Designing an antibody Fv against a DUF4926 domain-containing protein

A phenylalanine on a beta strand, with aliphatic side chains and several glutamates nearby, marks the binding site on this target, a DUF4926 domain-containing protein from Pseudomonadota.

Target sequence: MSAMKENDTFQLSRPVEAELIGEHTAVTLPTGTTVAVVLVFGDPTSPEAYEIEAYLPETDRYALATIAARDI

Starting heavy and light variable domains: VH: QVQLVQSGAEVKKPGASVKVSCKASGYSFGGRLINWMRQAPGQGLEWMGWIEPSGGIKKYADKFQGRVTFTLDTSISTAYMELSRLRSDDTAVYYCARLIYGRRDFRSYWGQGTLVTVSS VL: DVVMTQSPLSLPVTLGQPASISCRSSQSLVNSGGINALHWYLQKPGQSPQLLIYKASNRASGVPDRFSGSGSGTDFTLKISRVEAEDVGVYYCMQIRYTPYTFGQGTKLEIK

Predicted structure:
Amino acid sequence: MSAMKENDTFQLSRPVEAELIGEHTAVTLPTGTTVAVVLVFGDPTSPEAYEIEAYLPETDRYALATIAARDI
Amino acid sequence: QVQLVQSGAEVKKPGASVKVSCKASGYSFGGRLINWMRQAPGQGLEWMGWIEPSGGIKKYADKFQGRVTFTLDTSISTAYMELSRLRSDDTAVYYCARLIYGRRDFRSYWGQGTLVTVSS
Amino acid sequence: DVVMTQSPLSLPVTLGQPASISCRSSQSLVNSGGINALHWYLQKPGQSPQLLIYKASNRASGVPDRFSGSGSGTDFTLKISRVEAEDVGVYYCMQIRYTPYTFGQGTKLEIK
């Protein structure tokens, strides 16, 4: 049971396409990026996907992405 | 400027299938859920499910399980909803939408709607 | 399934007067991160739904400040401080805490 909750953090195991907050610009989050879970999709005891957030220090911006629970 | 543009109205007979397209432009197609809703004439809104474009993960509302299929063509930033074995009570306007989910997410966009009429 | 109950279902209002719409959910909509997963939409005649309020209390971009949302958990309220003619339509609350996502029945606002 590896269900994550809002505010949990983890490192990406692969690159993830994301969107910069405040813009509609795509950005790729590289493998190893630390992300925070900001929303759980589906049943909280058996989530299907998560919305994740990453801080990008080089631009002082945040990015959002959706990732399947099975990809964590 | 972000847009979700849907295919045109359709008239179908009972037992047929319909496939509605939803073309995204003005933002990156990957990484965000596309939701599908419908609204029968004079009635409220009903959620049908979502598809996640980057991973291809799908969730269907139980009511539509077995009759609805969500697919993607990422090369043209387009999502599809196909509803099979149509009945007259499937007559509705069908919408695709990007909804608001997280704490820093504040944008939502809906397609213009696609009227599907099912009549003999 | 989470049941969303709106009140009233029909809301005739004199132009320039306040209006208030209640939305009650059968389960708490607060997630583990403290966010109320409740949105308000307006569907004007012949149009797609448009977002008014997200996460219970945040006005969407371009929405006039006469619209406000409040509430938490299971009880939510949308208020219009002074109704204008352009506010006519059907108002829906929507929860996105639990699948299937569900809407209230709608509140039809009319100018009397």
């Amino acid at each position: 049971m590896s269900a994550m909750k809002e505010n949990d953090t983890f490192q990406l195991s692969r690159p993830v396409e994301a969107e910069l907050i405040g813009e509609h610009t795509a950005v790729t989050l590289p493998t190893g990026t630390t992300v925070a879970v900001v929303l759980v999709f589906g049943d909280p005891t058996s989530p299907e996907a998560y919305e994740i957030e990453a801080y990008l220090p080089e631009t002082d911006r945040y990015a959002l992405a959706t990732i399947a629970a099975r990809d964590i | 400027q972000v847009q979700l543009v849907q295919s045109g109205a359709e008239v179908k007979k009972p037992g047929a299938s319909v496939k509605v397209s939803c073309k995204a432009s003005g933002y990156s197609f990957g990484g965000r859920l596309i939701n599908w809703m419908r609204q029968a004439p004079g009635q409220g809104l009903e959620w049908m499910g979502w598809i996640e474009p980057s991973g291809g993960i799908k969730k269907y509302a139980d009511k539509f399980q077995g009759r609805v299929t969500f697919t993607l063509d990422t090369s043209i930033s387009t999502a599809y909803m196909e509803l099979s074995r149509l009945r007259s009570d499937d007559t509705a306007v069908y919408y695709c939408a990007r909804l608001i989910y997280g704490r820093r997410d504040f944008r939502s966009y809906w397609g213009q709607g696609t009227l599907v009429t099912v009549s003999s | 399934d989470v049941v969303m109950t709106q009140s009233p279902l029909s809301l005739p209002v004199t132009l320039g007067q306040p209006a208030s719409i209640s939305c009650r959910s059968s389960q708490s909509l607060v997630n583990s991160g403290g966010i109320n997963a409740l949105h308000w939409y307006l569907q004007k005649p012949g149009q797609s739904p448009q977002l008014l309020i997200y996460k219970a209390s945040n006005r969407a971009s371009g929405v006039p400040d006469r619209f406000s949302g409040s509430g938490s958990g299971t009880d939510f309220t949308l208020k219009i401080s002074r109704v204008e003619a352009e506010d006519v339509g059907v108002y829906y609350c929507m929860q996105i805490r639990y699948t299937p996502y569900t809407f209230g029945q709608g509140t039809k606002l009319e100018i009397k």

Residues are numbered sequentially along each chain, without an antibody numbering scheme, and the phenylalanine is target F41. All structures and binding effects described here are computed, not measured. Each design is made from and compared with the reference, the best design so far, beginning with the starting Fv.

1. Heavy W50R, heavy Y109H and light S32D are together predicted to weaken binding. In the reference, heavy W50 lies against target E48, heavy Y109 hydrogen-bonds to target H24, and light S32 hydrogen-bonds to target E6. An aspartate beside that glutamate could be repelled, but the mutant has no reliable modelled complex in which to check this.

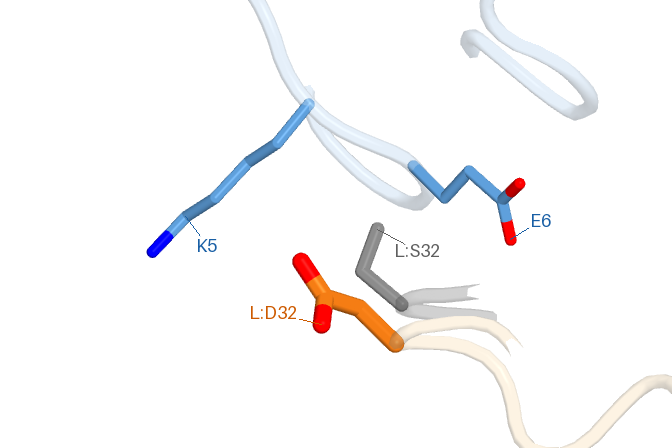
Light S32D beside target K5 and E6, with the old side chain in gray, the new one in orange and target residues in blue. Only one of the repeated predictions is pictured each time, with dashes for its possible hydrogen bonds; the description keeps to bonds found in a majority of the models.

2. Heavy S28T, heavy R103F and light G33A give a better predicted binder. At heavy 103, in CDR-H3, arginine's salt bridge to target E53 gives way to a ring resting on target A36, V37, V38 and E53, plus a backbone hydrogen bond to E53. Light A33 fits against target E6 and N7, while heavy T28 loses serine's hydrogen bond to target E17. Covering more nonpolar surface may outweigh the lost polar contacts. All three mutations pass into the new reference.

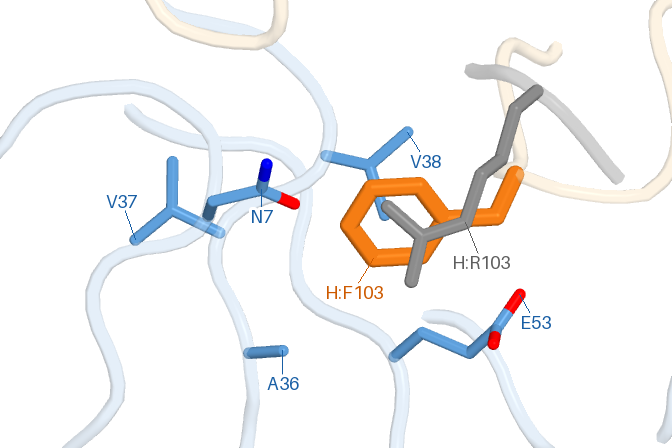
Heavy R103F with target N7, A36, V37, V38 and E53.

3. With heavy R32Q, F103K and R104S, predicted affinity decreases sharply. The mutations remove the new ring and two salt bridges, from heavy R32 to target E19 and from heavy R104 to target E53. These losses are a plausible cause, though the mutant cannot be placed on the target with confidence.

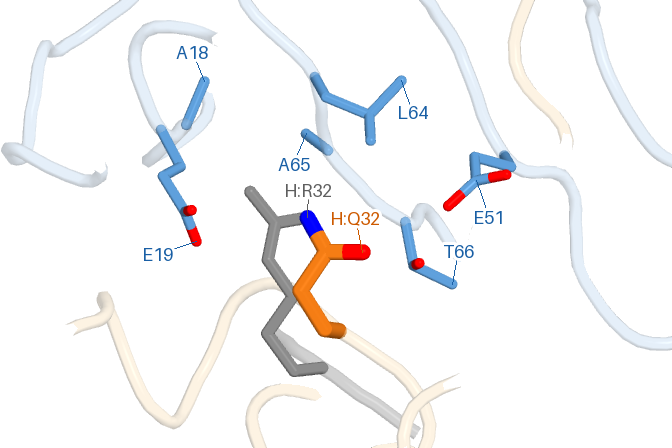
Heavy R32Q with target E19, E51, L64 and T66.

4. Heavy T28S, heavy R32Q and light A33N make a poorer predicted binder. In CDR-H1, heavy R32 pairs with target E19 and hydrogen-bonds to the backbone of target L64, whereas the shorter, neutral glutamine only grazes them. Light N33 gains a bond to the backbone of target E6, but heavy F103 loses some of its contacts. A positive charge probably suits this acidic patch better than an amide.

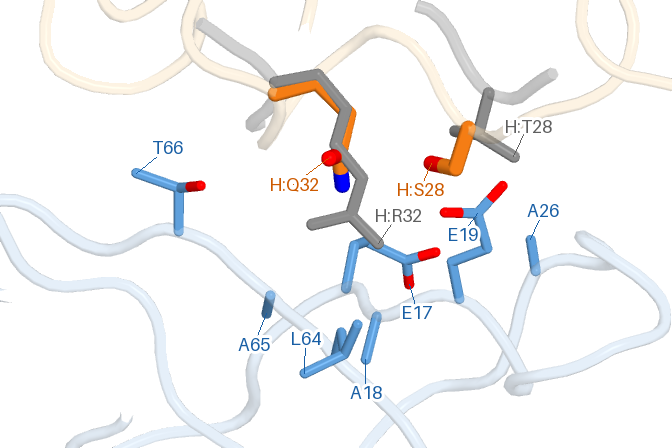
Heavy R32Q and T28S with target E17, E19, A26 and L64.

5. Heavy E52Q, heavy I100D and light I35D are predicted to strengthen binding greatly. In CDR-H2, heavy Q52 hydrogen-bonds to the backbone of target T66, a residue the glutamate hardly reached. An amide can donate such a bond and brings no negative charge to an acidic surface. The contacts do not explain any benefit from the aspartates: heavy D100 sits near the like charges of target E19 and E51, and light D35 makes no lasting contact. This design becomes the reference.

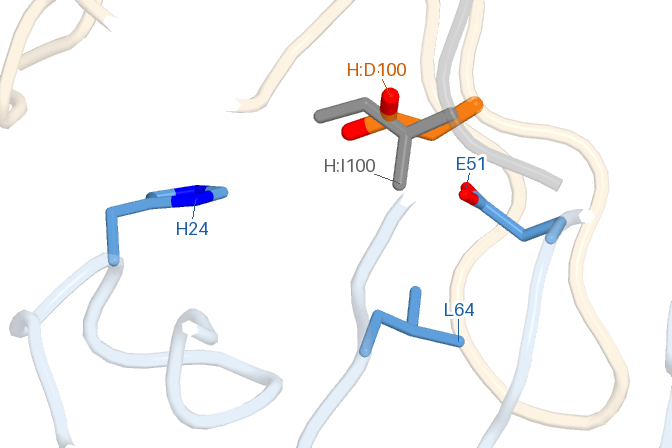
Heavy I100D with target H24, E51 and L64.

6. The combination of heavy T28S, F103R and R104S is predicted to be damaging. Heavy R103 regains its salt bridge to target E53 but lacks the ring's contact with target V38. Heavy S104 gives up arginine's contacts with target I21, E53 and Y62, while heavy 28 stays peripheral. The restored salt bridge seems too little compensation.

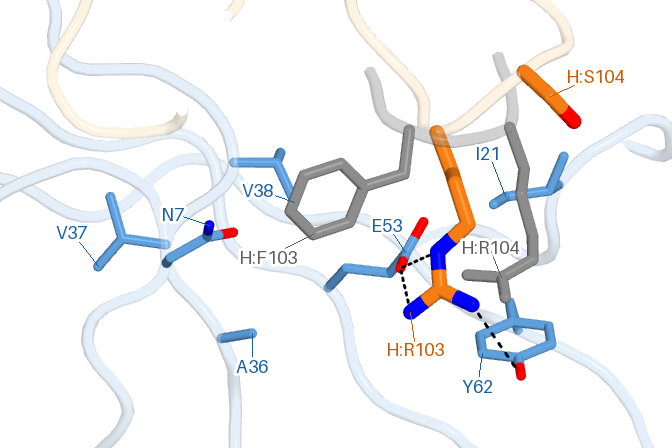
Heavy F103R and R104S with target I21, V38, E53 and Y62.

7. Heavy G55E with light A33K causes a large decrease in predicted affinity. Heavy E55 keeps the backbone hydrogen bond to target R70 and touches target I67, but brings its carboxylate near target D71. Light K33 contacts the same residues as alanine. Charge repulsion, or the loss of glycine's backbone freedom in CDR-H2, may be responsible.

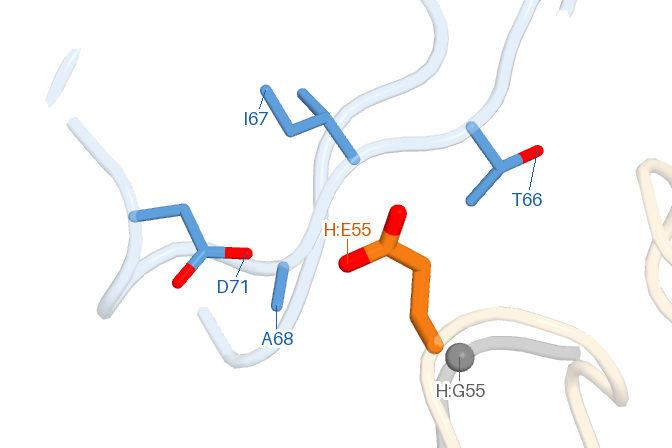
Heavy G55E with target T66, I67, A68 and D71.

8. Heavy G56A and light S32K are predicted to be tolerated, leaving binding about the same. Light K32, like serine, rests on target K5 and bonds to target E6 through its backbone, an interaction that needs no particular side chain. Heavy 56 only skims target R70 in either form. Neither mutation is kept.

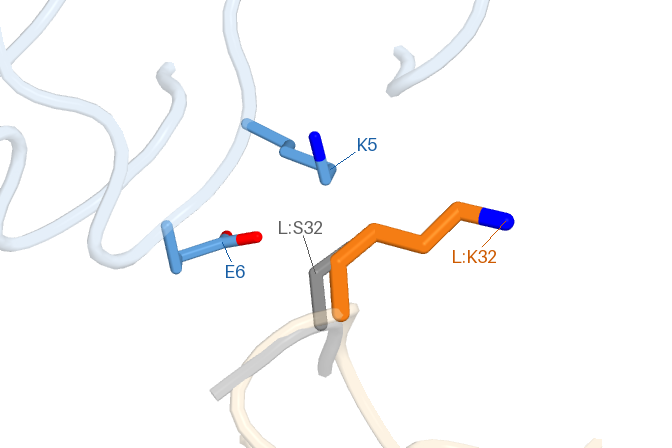
Light S32K with target K5 and E6.

9. Heavy L33D, heavy F103Y and light I96L yield a far poorer predicted binder. All three alter nonpolar contacts: heavy L33 with target F41, heavy F103 with target V38, and light I96 with target L39. Burying an aspartate against target F41 looks especially costly, but without a dependable model of the complex this remains conjecture.

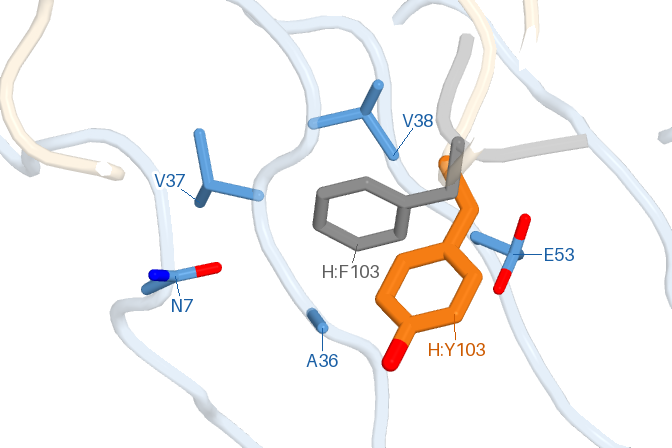
Heavy F103Y, laid onto the earlier design's pose, with target A36, V37, V38 and E53.

10. Predicted affinity decreases with heavy R98Y, G102Y and Y109L, all in CDR-H3. Heavy Y102 finds new packing against target I21 and L64. However, heavy Y98 and L109 disengage, removing a salt bridge to target E19 and the hydrogen bonds both positions made to target H24. The added bulk apparently cannot replace these polar anchors.

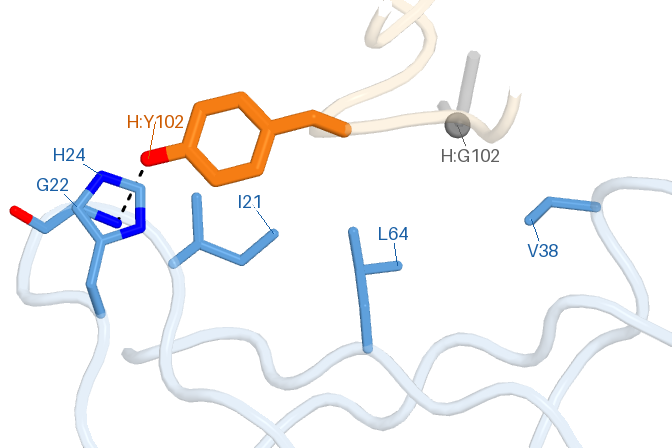
Heavy G102Y with target I21, H24, V38 and L64.

11. Heavy Y27A, L33G and R98Y are predicted to weaken binding severely. Glycine at heavy 33 has no side chain to cover target F41 and T66, and heavy Y98 again fails to hold target E19 and H24. Heavy Y27 was only marginally in contact, so the other two mutations are the likelier causes.

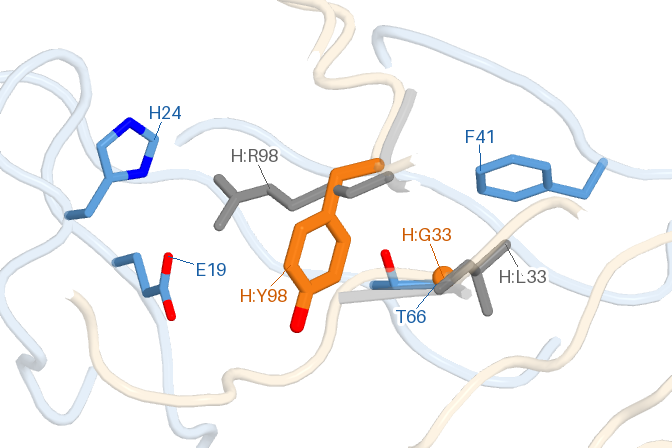
Heavy L33G and R98Y with target E19, H24, F41 and T66.

12. Heavy R32Y, heavy F103V and light Y101F are predicted to be highly damaging. Heavy Y32 hydrogen-bonds to target E19 but cannot reproduce the salt bridge that arginine makes to target E51 in this reference. Heavy V103 still meets target V38 and E53, and light F101 settles against target F41. The missing charge may contribute, as may the loss of the hydrogen bonds from heavy R98 and Y109 to target H24.

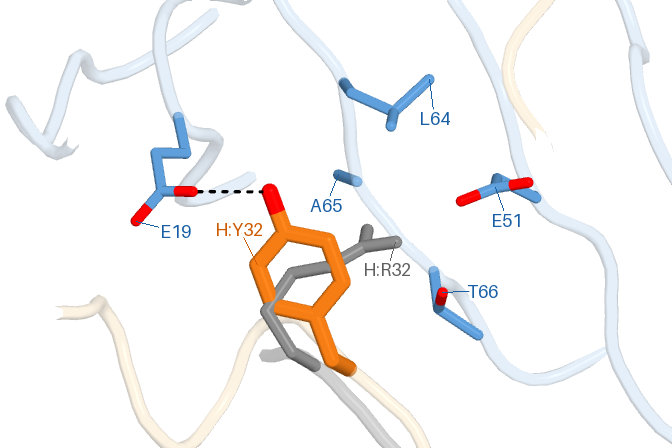
Heavy R32Y with target E19, E51, L64 and T66.

13. Heavy L33Y, I57S and F103K produce a much poorer predicted binder. Heavy Y33 contacts target A49 in place of F41, and the small heavy S57 loses isoleucine's hold on target A49 and A68. Heavy K103 still reaches target V38 and adds a hydrogen bond to target N7. Poorer hydrophobic packing is a reasonable explanation.

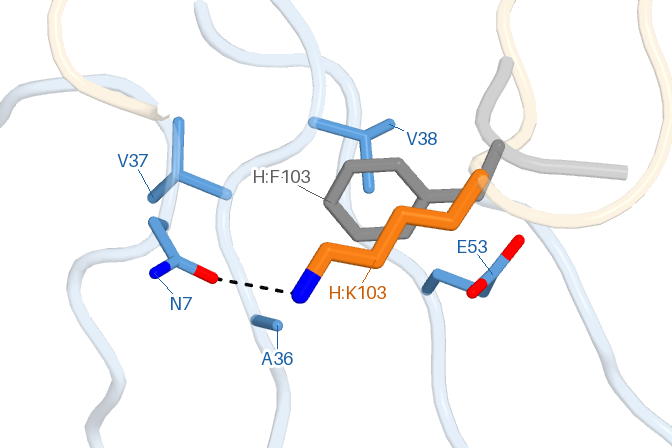
Heavy F103K with target N7, A36, V38 and E53.

14. Pairing heavy G55S with light Y101W is predicted to weaken binding. In CDR-L3, the larger light W101 leans on target F41, but heavy S55 loses the backbone hydrogen bond to target R70. Taken with design 7, this suggests that heavy 55 prefers glycine, although neither design changes it alone.

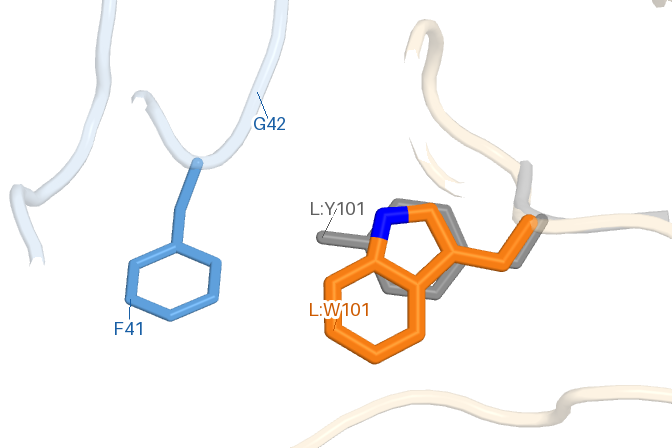
Light Y101W with target F41 and G42.

15. With heavy R98W, heavy G102N and light R97G, predicted affinity decreases steeply. Tryptophan cannot form the salt bridge from heavy R98 to target E19, and glycine removes the side chain of light R97, which lay against target P44. The mutant's placement is too uncertain to show what the new residues do.

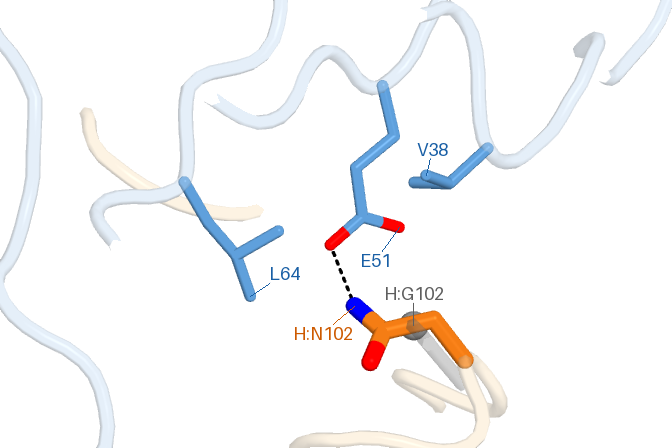
Heavy G102N with target V38, E51 and L64.

16. Heavy P53G and G102S are predicted to be advantageous. Heavy 53 has no persistent target contact before or after, and heavy S102 only brushes target I21, V38, E53 and L64. Elsewhere, heavy R32 and D100 now meet target L64, and the backbone of heavy G56 bonds to target R70. The benefit may therefore be indirect, through adjustments of CDR-H2 and CDR-H3. Both mutations are kept.

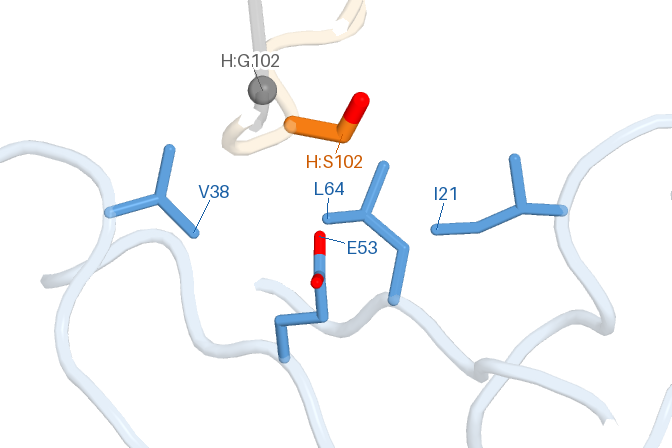
Heavy G102S with target I21, V38, E53 and L64.

Design 16 is the best overall, a far better predicted binder than the starting Fv, with a confidently modelled interface. It carries heavy S28T, E52Q, P53G, I100D, G102S and R103F, together with light G33A and I35D.

Final sequences: VH: QVQLVQSGAEVKKPGASVKVSCKASGYTFGGRLINWMRQAPGQGLEWMGWIQGSGGIKKYADKFQGRVTFTLDTSISTAYMELSRLRSDDTAVYYCARLDYSFRDFRSYWGQGTLVTVSS VL: DVVMTQSPLSLPVTLGQPASISCRSSQSLVNSAGDNALHWYLQKPGQSPQLLIYKASNRASGVPDRFSGSGSGTDFTLKISRVEAEDVGVYYCMQIRYTPYTFGQGTKLEIK

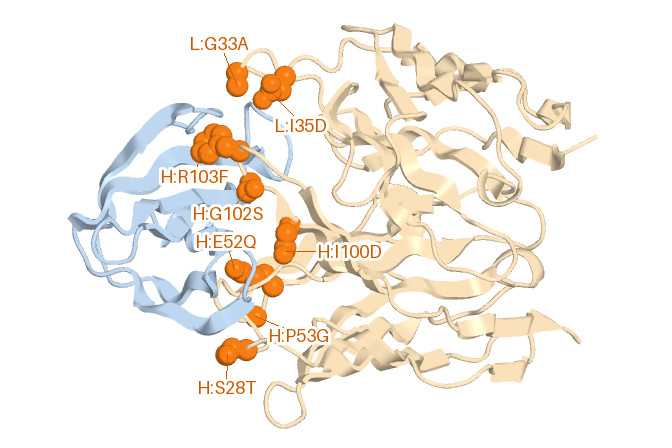
The whole final complex, with the target in pale blue, the binder in pale orange and side chains that differ from the start as orange spheres.

Because the mutations come in groups, preferences at single positions are inferences. The predictions favor nonpolar cover for the target's strands: leucine at heavy 33 and aromatics at heavy 50 and 101 around target F41, and phenylalanine at heavy 103 over target A36 and V38. Around this patch they favor arginines at heavy 32 and 98 for target E51 and E19, tyrosine at heavy 109 for target H24, and glutamine at heavy 52 for the backbone of target T66. Small residues appear to suit heavy 53, 55 and 102 and light 33, while light 32 accepts serine or lysine. The predictions count against removing those two arginines, replacing heavy L33 or F103, and adding acids beside target E6 or D71, although heavy D100 shows that a nearby like charge need not rule a design out.